Researcher: The target is a YD repeat-containing protein from Flavobacteriaceae.

Target sequence: MKKIILFALIAFQFSCNSDDSETSQNNTPLGKLIKIETTFTASGETDVVYNSYNYNDSGNLSEINSEIDNTTTFVRYSYNDEGQIWKENLSDGSFREYQYTNGLITSITFSNSDTNIVLINDSNSQLIQSKYYNGSIFLSEKNYTNDSSGNVLSIENGTSLTTYTYDNRNNPLYAAYQNQEFNKTFHVFALVPPTNTTNNIISKSGSFNATLTHTYNTNGFPITTQEVLPNGDIRSVIYTYQE

Starting minibinder: MNSNITTKETEDSKTIIVAFIGKNGERIFIKLKKKDGKFSLKIINADGGFSSFSGLDQEAFVKAAKKLILDAGLPDSYKKKIQEALEKILDYKE

Predicted complex (target, then binder):
Amino acid sequence: MKKIILFALIAFQFSCNSDDSETSQNNTPLGKLIKIETTFTASGETDVVYNSYNYNDSGNLSEINSEIDNTTTFVRYSYNDEGQIWKENLSDGSFREYQYTNGLITSITFSNSDTNIVLINDSNSQLIQSKYYNGSIFLSEKNYTNDSSGNVLSIENGTSLTTYTYDNRNNPLYAAYQNQEFNKTFHVFALVPPTNTTNNIISKSGSFNATLTHTYNTNGFPITTQEVLPNGDIRSVIYTYQE
Amino acid sequence: MNSNITTKETEDSKTIIVAFIGKNGERIFIKLKKKDGKFSLKIINADGGFSSFSGLDQEAFVKAAKKLILDAGLPDSYKKKIQEALEKILDYKE
Repeated sequence: MKKIILFALIAFQFSCNSDDSETSQNNTPLGKLIKIETTFTASGETDVVYNSYNYNDSGNLSEINSEIDNTTTFVRYSYNDEGQIWKENLSDGSFREYQYTNGLITSITFSNSDTNIVLINDSNSQLIQSKYYNGSIFLSEKNYTNDSSGNVLSIENGTSLTTYTYDNRNNPLYAAYQNQEFNKTFHVFALVPPTNTTNNIISKSGSFNATLTHTYNTNGFPITTQEVLPNGDIRSVIYTYQE
Repeated sequence: MNSNITTKETEDSKTIIVAFIGKNGERIFIKLKKKDGKFSLKIINADGGFSSFSGLDQEAFVKAAKKLILDAGLPDSYKKKIQEALEKILDYKE
């Protein structure tokens, strides 16, 4: 049985890989994103989630470990011979797999579900639709519009529509995944907002509403983010980069 | 293999946090808490996003938790774990 589809792909290389040992001049963060601390403040209660980003010897993102208090979960990434992320290994032993056709992800499957997601791209290789199946049975779809940089501008699913605006600064999550095709898949999942866009979100409007503000280092990467929801709940983010 | 549940208990509160994987591979934390006769429920996606309900009486808490389980589309293996956590929170006496 053939289980590998191999195509030559001009992969993005790391644009700013300092190998953890190099330091920038003038207090500039040099390296890869290594930690995100997210604080959720709701009804006077605060919870903190830590995400740690670990890279393999080739400089590729290999694992994200997530923790709240002493409760943990992780995802571990597998790369194919073309250097693309094709599999996510999850802490419970389950996994997601990504099928590539001509350098684009065309489907996603799951080890613990009969769900199959089909991804539709336009002639500019931007994701415009995802279709959700249980086995061969069509369930639903989402439709996307994008700007010229590949940031998702709108997500529509038949009952909701949310639009997004962006700053003009680089998103460290996009960079952590080495600008891979994989980044397009984050907002395909139901409980995940578009987090891995080319630039950083500053507003959400429509079915979800939020205002996001960022502070930046001298290299133009975020060091803090504050997201304010309509009910007054706040999500605050601190980004740590390898020095 | 990894710690996917944490329980903290004091004289006046009990908190249970459960990490689980959704049917589409979402890495999710659910926090259940009882304190001062009131209940709270929080769902946190490791990749962002959260929902929080606090100051609930028992009936509202149970309704919110049931809706969360349905909306999250949890695999059956996790439904039992969440049910057990709910029972422990409901049975806790201050």

Modeller: All structures and binding effects here are computed predictions, not experimental measurements.

Researcher: What does I21F+Y78H do to the starting binder?

Modeller: Predicted affinity falls. The binder's Ile21, on strand 2, lies against target Leu90 and Asp92; the bulkier phenylalanine trades Asp92 for Thr73 and Val75. On binder helix 2, histidine loses tyrosine's hydrogen bond to Asp92. Either swap could be responsible.

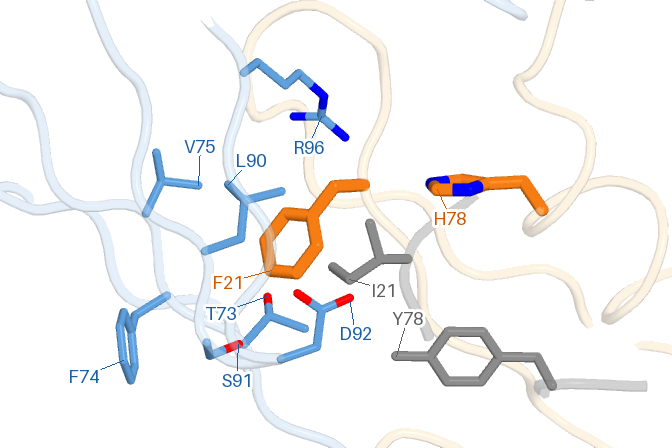
I21F+Y78H near target Leu90 and Asp92, with old side chains gray, new ones orange and target residues blue. Only one of the repeated predictions is pictured each time, with dashes for its possible hydrogen bonds; some don't hold up in repeat predictions, and the text doesn't count them.

Researcher: And K42H+I44F, on strand 4?

Modeller: Predicted affinity falls as the binder repositions. Its Lys42 forms a salt bridge with target Asp47, which a shorter, mostly neutral histidine gives up. Binder Phe44 keeps contact with target Phe40 but exchanges Val49 for Ile68.

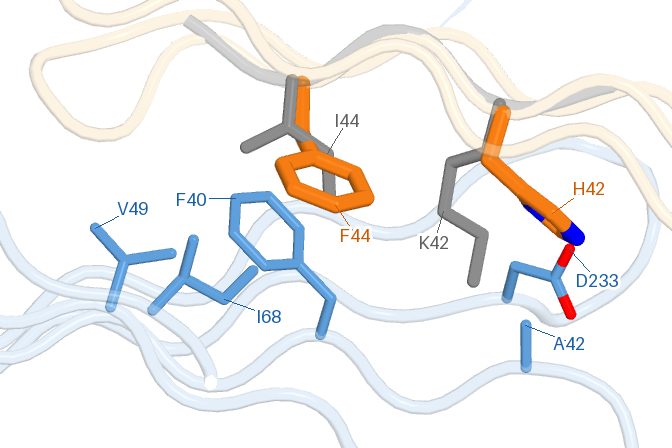
K42H+I44F near target Phe40, Ala42 and Ile68, with the old binder overlaid on the new pose.

Researcher: How about R27G+G48P?

Modeller: Predicted affinity falls sharply. Binder Arg27, on strand 3, hydrogen-bonds to target Ser66 and lies along Thr73, Phe74 and Val75. Glycine offers only a backbone bond to Ser66. Binder Pro48 meets target Arg235 in an altered pose. Losing arginine's long side chain plausibly matters, though proline may also distort strand 5.

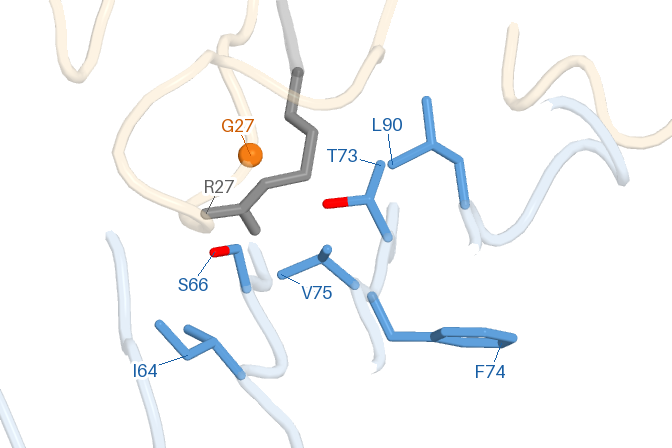
R27G beside target Ser66, Thr73, Phe74 and Val75.

Researcher: What happens with N2Q+S3T+K31F+I44V?

Modeller: There is a large fall in predicted affinity, and no reliable placement for the binder. In the baseline, its Ser3 pairs backbones with target Thr72, Lys31 bridges to target Asp47, and Ile44 covers target Phe40 and Val49. Phenylalanine cannot form that salt bridge, but no swap can be singled out.

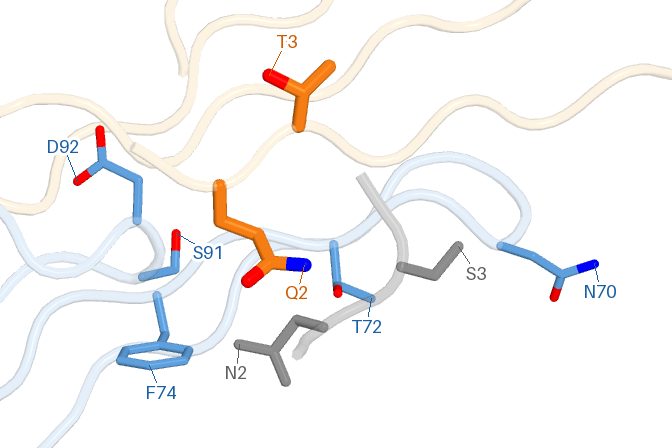
N2Q+S3T near target Thr72 and Phe74, with the variant overlaid on the earlier pose.

Researcher: Next, N4P+G22T?

Modeller: Predicted affinity rises, making this the baseline. Binder position 4, in the N-terminal loop, only grazes target Thr71 and Thr72 before and after, while Thr22 loses glycine's faint contact with target Asn112. Elsewhere, binder Lys42 adds a salt bridge to target Glu45. Proline may stiffen the loop, but the swapped residues' contacts don't explain the gain.

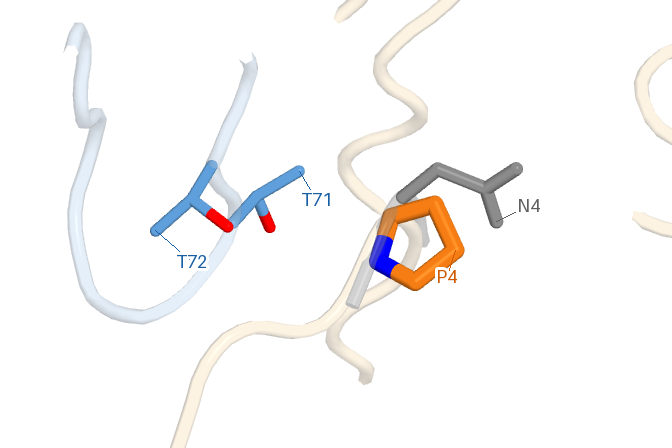
N4P beside target Thr71 and Thr72.

Researcher: What about K23Y+G25R, around the turn between strands 2 and 3?

Modeller: Predicted affinity falls steeply. Binder Tyr23 settles against target Phe110, Asn112 and Ser113, which lysine only brushed. Binder Arg25 replaces glycine's backbone bond to target Arg96 with side-chain contacts, including a salt bridge to Glu88. But the binder moves, and its Asn24 loses Arg96 and Phe110. The turn may not accommodate so much bulk.

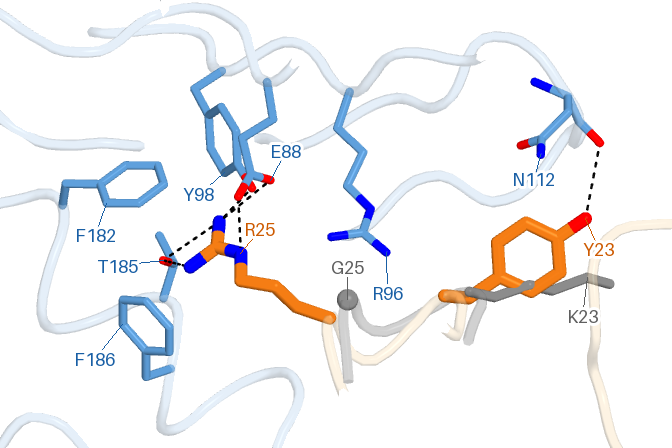
K23Y+G25R near target Glu88, Arg96 and Asn112, with the old binder overlaid on the new pose.

Researcher: And S3A+K23L?

Modeller: The result is a large fall in predicted affinity. Binder Leu23 reaches target Arg96, Phe110 and Phe189, a reasonable setting for leucine. However, the binder sits differently: its Ala3 lacks serine's backbone pairing with target Thr72, and its Thr6 loses the bonds to Thr71. That detachment probably outweighs the new packing.

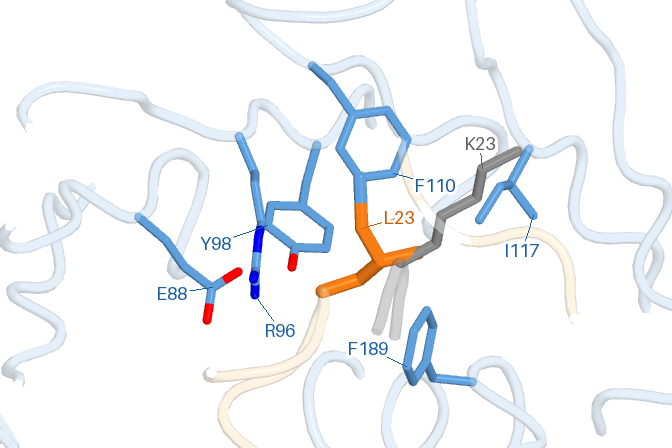
K23L near target Arg96, Phe110 and Phe189, with the old binder overlaid on the new pose.

Researcher: How does K33R+A46L fare?

Modeller: Predicted affinity falls a long way. Binder Arg33 loses lysine's marginal contact with target Glu45. In the loop after strand 4, binder Ala46 bonds through its backbone to target Asn51; leucine loses that and only skims nearby residues. The binder is displaced, perhaps by crowding.

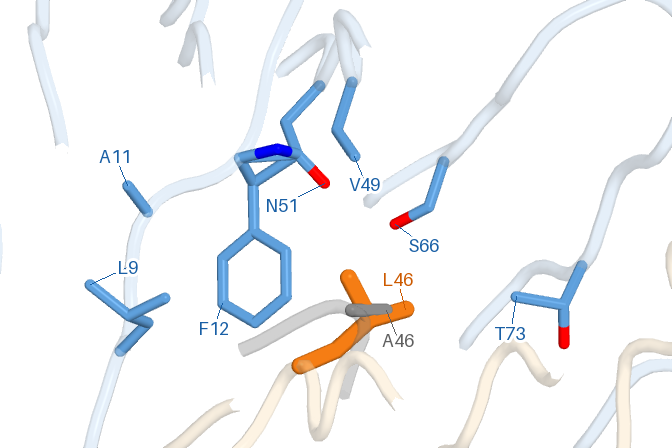
A46L near target Val49, Asn51 and Ser66.

Researcher: What of R27L+I28L+K42R+I44V?

Modeller: Predicted affinity falls heavily, with no dependable binding arrangement. Leucine cannot supply binder Arg27's side-chain hydrogen bond to target Ser66, and valine shortens binder Ile44, which meets target Phe40, Asp47 and Ile68. Either could contribute.

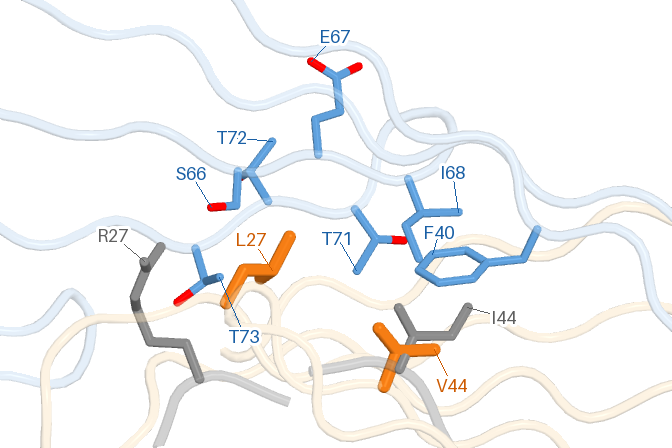
R27L+I44V near target Phe40, Ser66 and Ile68, with the variant overlaid on the earlier pose.

Researcher: And M1L+A19Q+N24W+A46H?

Modeller: Again predicted affinity falls sharply and the binder's position is uncertain. The variant enlarges binder Ala19, near target Thr71 to Thr73; Asn24, against target Arg96 and Phe110; and Ala46, beside target Asn51. Crowding is possible at any of these sites.

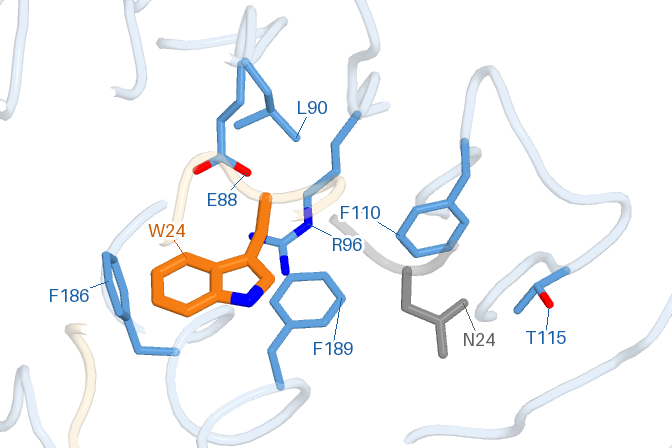
N24W near target Arg96 and Phe110, with the variant overlaid on the earlier pose.

Researcher: What does I5P+Y78H give?

Modeller: Predicted affinity is essentially unchanged, so the baseline stays. Binder Pro5 grazes target Thr71, as isoleucine does. Binder His78 loses the hydrogen bond to target Asp92, while the binder's first residues gain backbone bonds to Ser91. Either Tyr78 is dispensable or those bonds compensate.

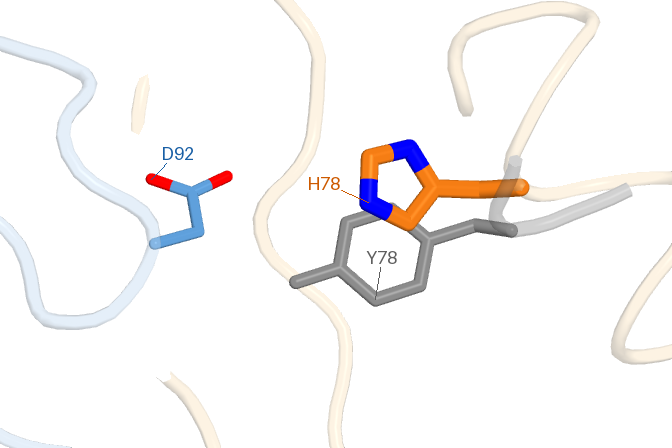
Y78H beside target Asp92.

Researcher: How about I17V+F50Y?

Modeller: Predicted affinity rises, and both swaps carry forward. On binder strand 5, Tyr50 keeps phenylalanine's contact with target Phe40 and adds a hydrogen bond to target Asp47, a natural partner for a hydroxyl. On strand 2, the smaller Val17 retains target Asp69 and Thr71 and adds a backbone bond to Thr71. Either may drive the gain.

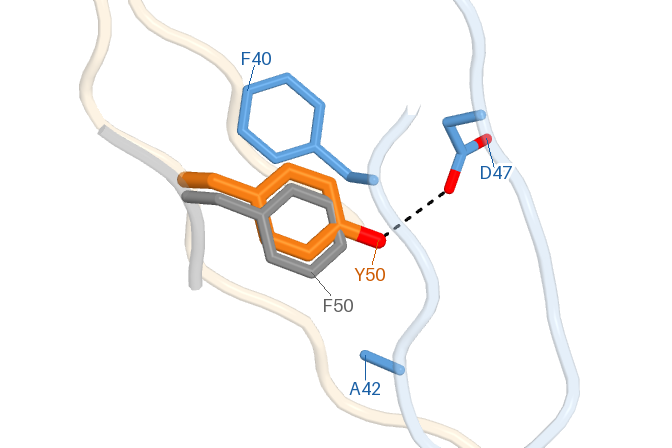
F50Y beside target Phe40, Ala42 and Asp47.

Researcher: And I21V+K42R?

Modeller: Here predicted affinity falls. Binder Val21 keeps target Leu90 and Asp92. Binder Arg42 preserves the salt bridges to target Glu45 and Asp47 and adds bonds to the target's backbone, but binder Tyr50 loses its bond to Asp47. Arginine may disturb that arrangement, or valine may fill its site less well.

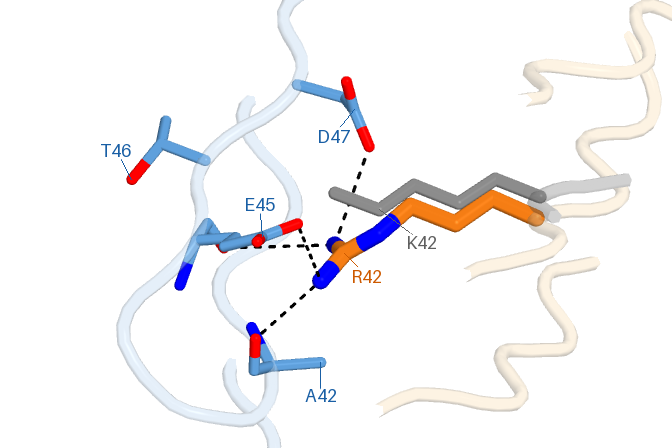
K42R beside target Ala42, Glu45 and Asp47.

Researcher: What comes of I5Q+K63A+L68V+P75S?

Modeller: A rise in predicted affinity makes this the baseline. Binder Gln5, like isoleucine, just brushes target Thr71. The other swaps, in binder helix 1 and a following loop, have no persistent target contact before or after. Binder Val17 even loses its new backbone bond, so contacts don't account for the improvement.

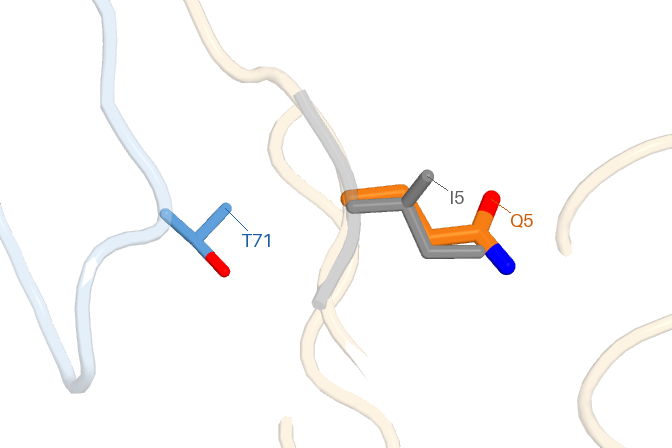
I5Q beside target Thr71.

Researcher: What about I21L+Y78H?

Modeller: Predicted affinity falls substantially. Binder Leu21 keeps target Leu90 but loses Asp92, His78 lacks the bond to Asp92, and Ser3 loses its backbone pairing with target Thr72. Since Y78H is tolerated alongside I5P, isoleucine's shape at position 21 may matter, though no variant isolates it.

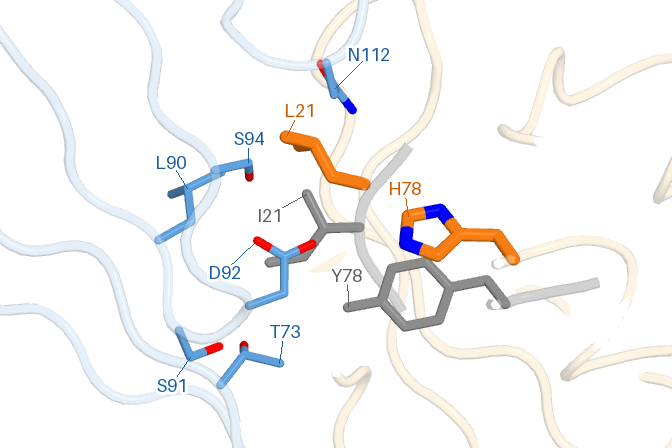
I21L+Y78H near target Leu90 and Asp92.

Researcher: And S3Y+A46Y?

Modeller: Predicted affinity falls markedly. Binder Tyr3 loses serine's bonds to target Thr72. Binder Tyr46 presses against target Val49 and Ser66, where alanine makes little contact, but binder Phe29 loses Ser66 and Thr73. The new ring may wedge strand 3 away.

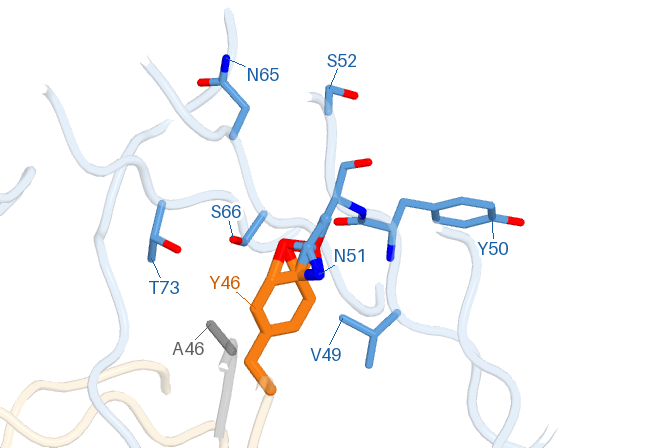
A46Y near target Val49, Asn51 and Ser66.

Researcher: Which design is best overall?

Modeller: The one carrying N4P+I5Q+I17V+G22T+F50Y+K63A+L68V+P75S. Its predicted affinity is far above the start's, and its interface is modelled with confidence.

Final sequence: MNSPQTTKETEDSKTIVVAFITKNGERIFIKLKKKDGKFSLKIINADGGYSSFSGLDQEAFVAAAKKVILDAGLSDSYKKKIQEALEKILDYKE

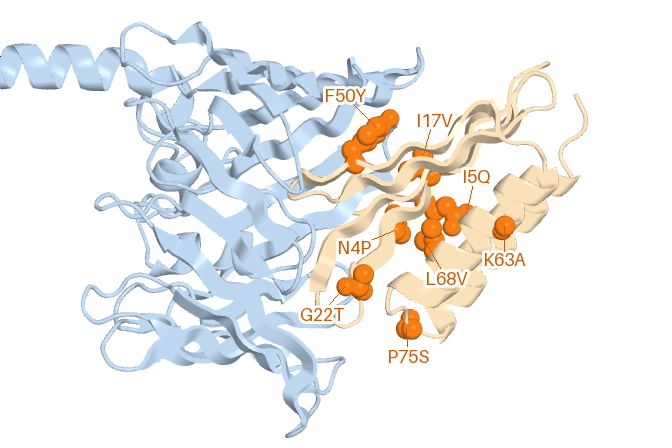
The final complex, with the target pale blue, the binder pale orange and changed side chains as orange spheres.

Researcher: What does this target want from a binder?

Modeller: The predictions favor small polar residues at binder positions 3 and 6, hydrogen-bonding to target Thr72 and Thr71. Centrally, they favor a long, hydrogen-bonding Arg27 and an aromatic Phe29 over target Ser66 and the strand from Thr71 to Val75, with a branched, hydrophobic Ile21 against Leu90 and Ile44 against Ile68.

The target's acidic Glu45, Asp47 and Asp69 suit lysines at binder positions 31 and 42, with Tyr50 offering a ring to Phe40 and a hydroxyl to Asp47. Binder Asn24 and Gly25 present their backbones to target Arg96, and Tyr78 bonds to Asp92, though it may be replaceable.

Because the swaps come in groups, these preferences are inferences. The predictions argue against bulk at binder positions 23 to 25 and 46, against replacing Ser3, Ile21 or Arg27, and against adding contacts that displace the binder from its existing backbone bonds.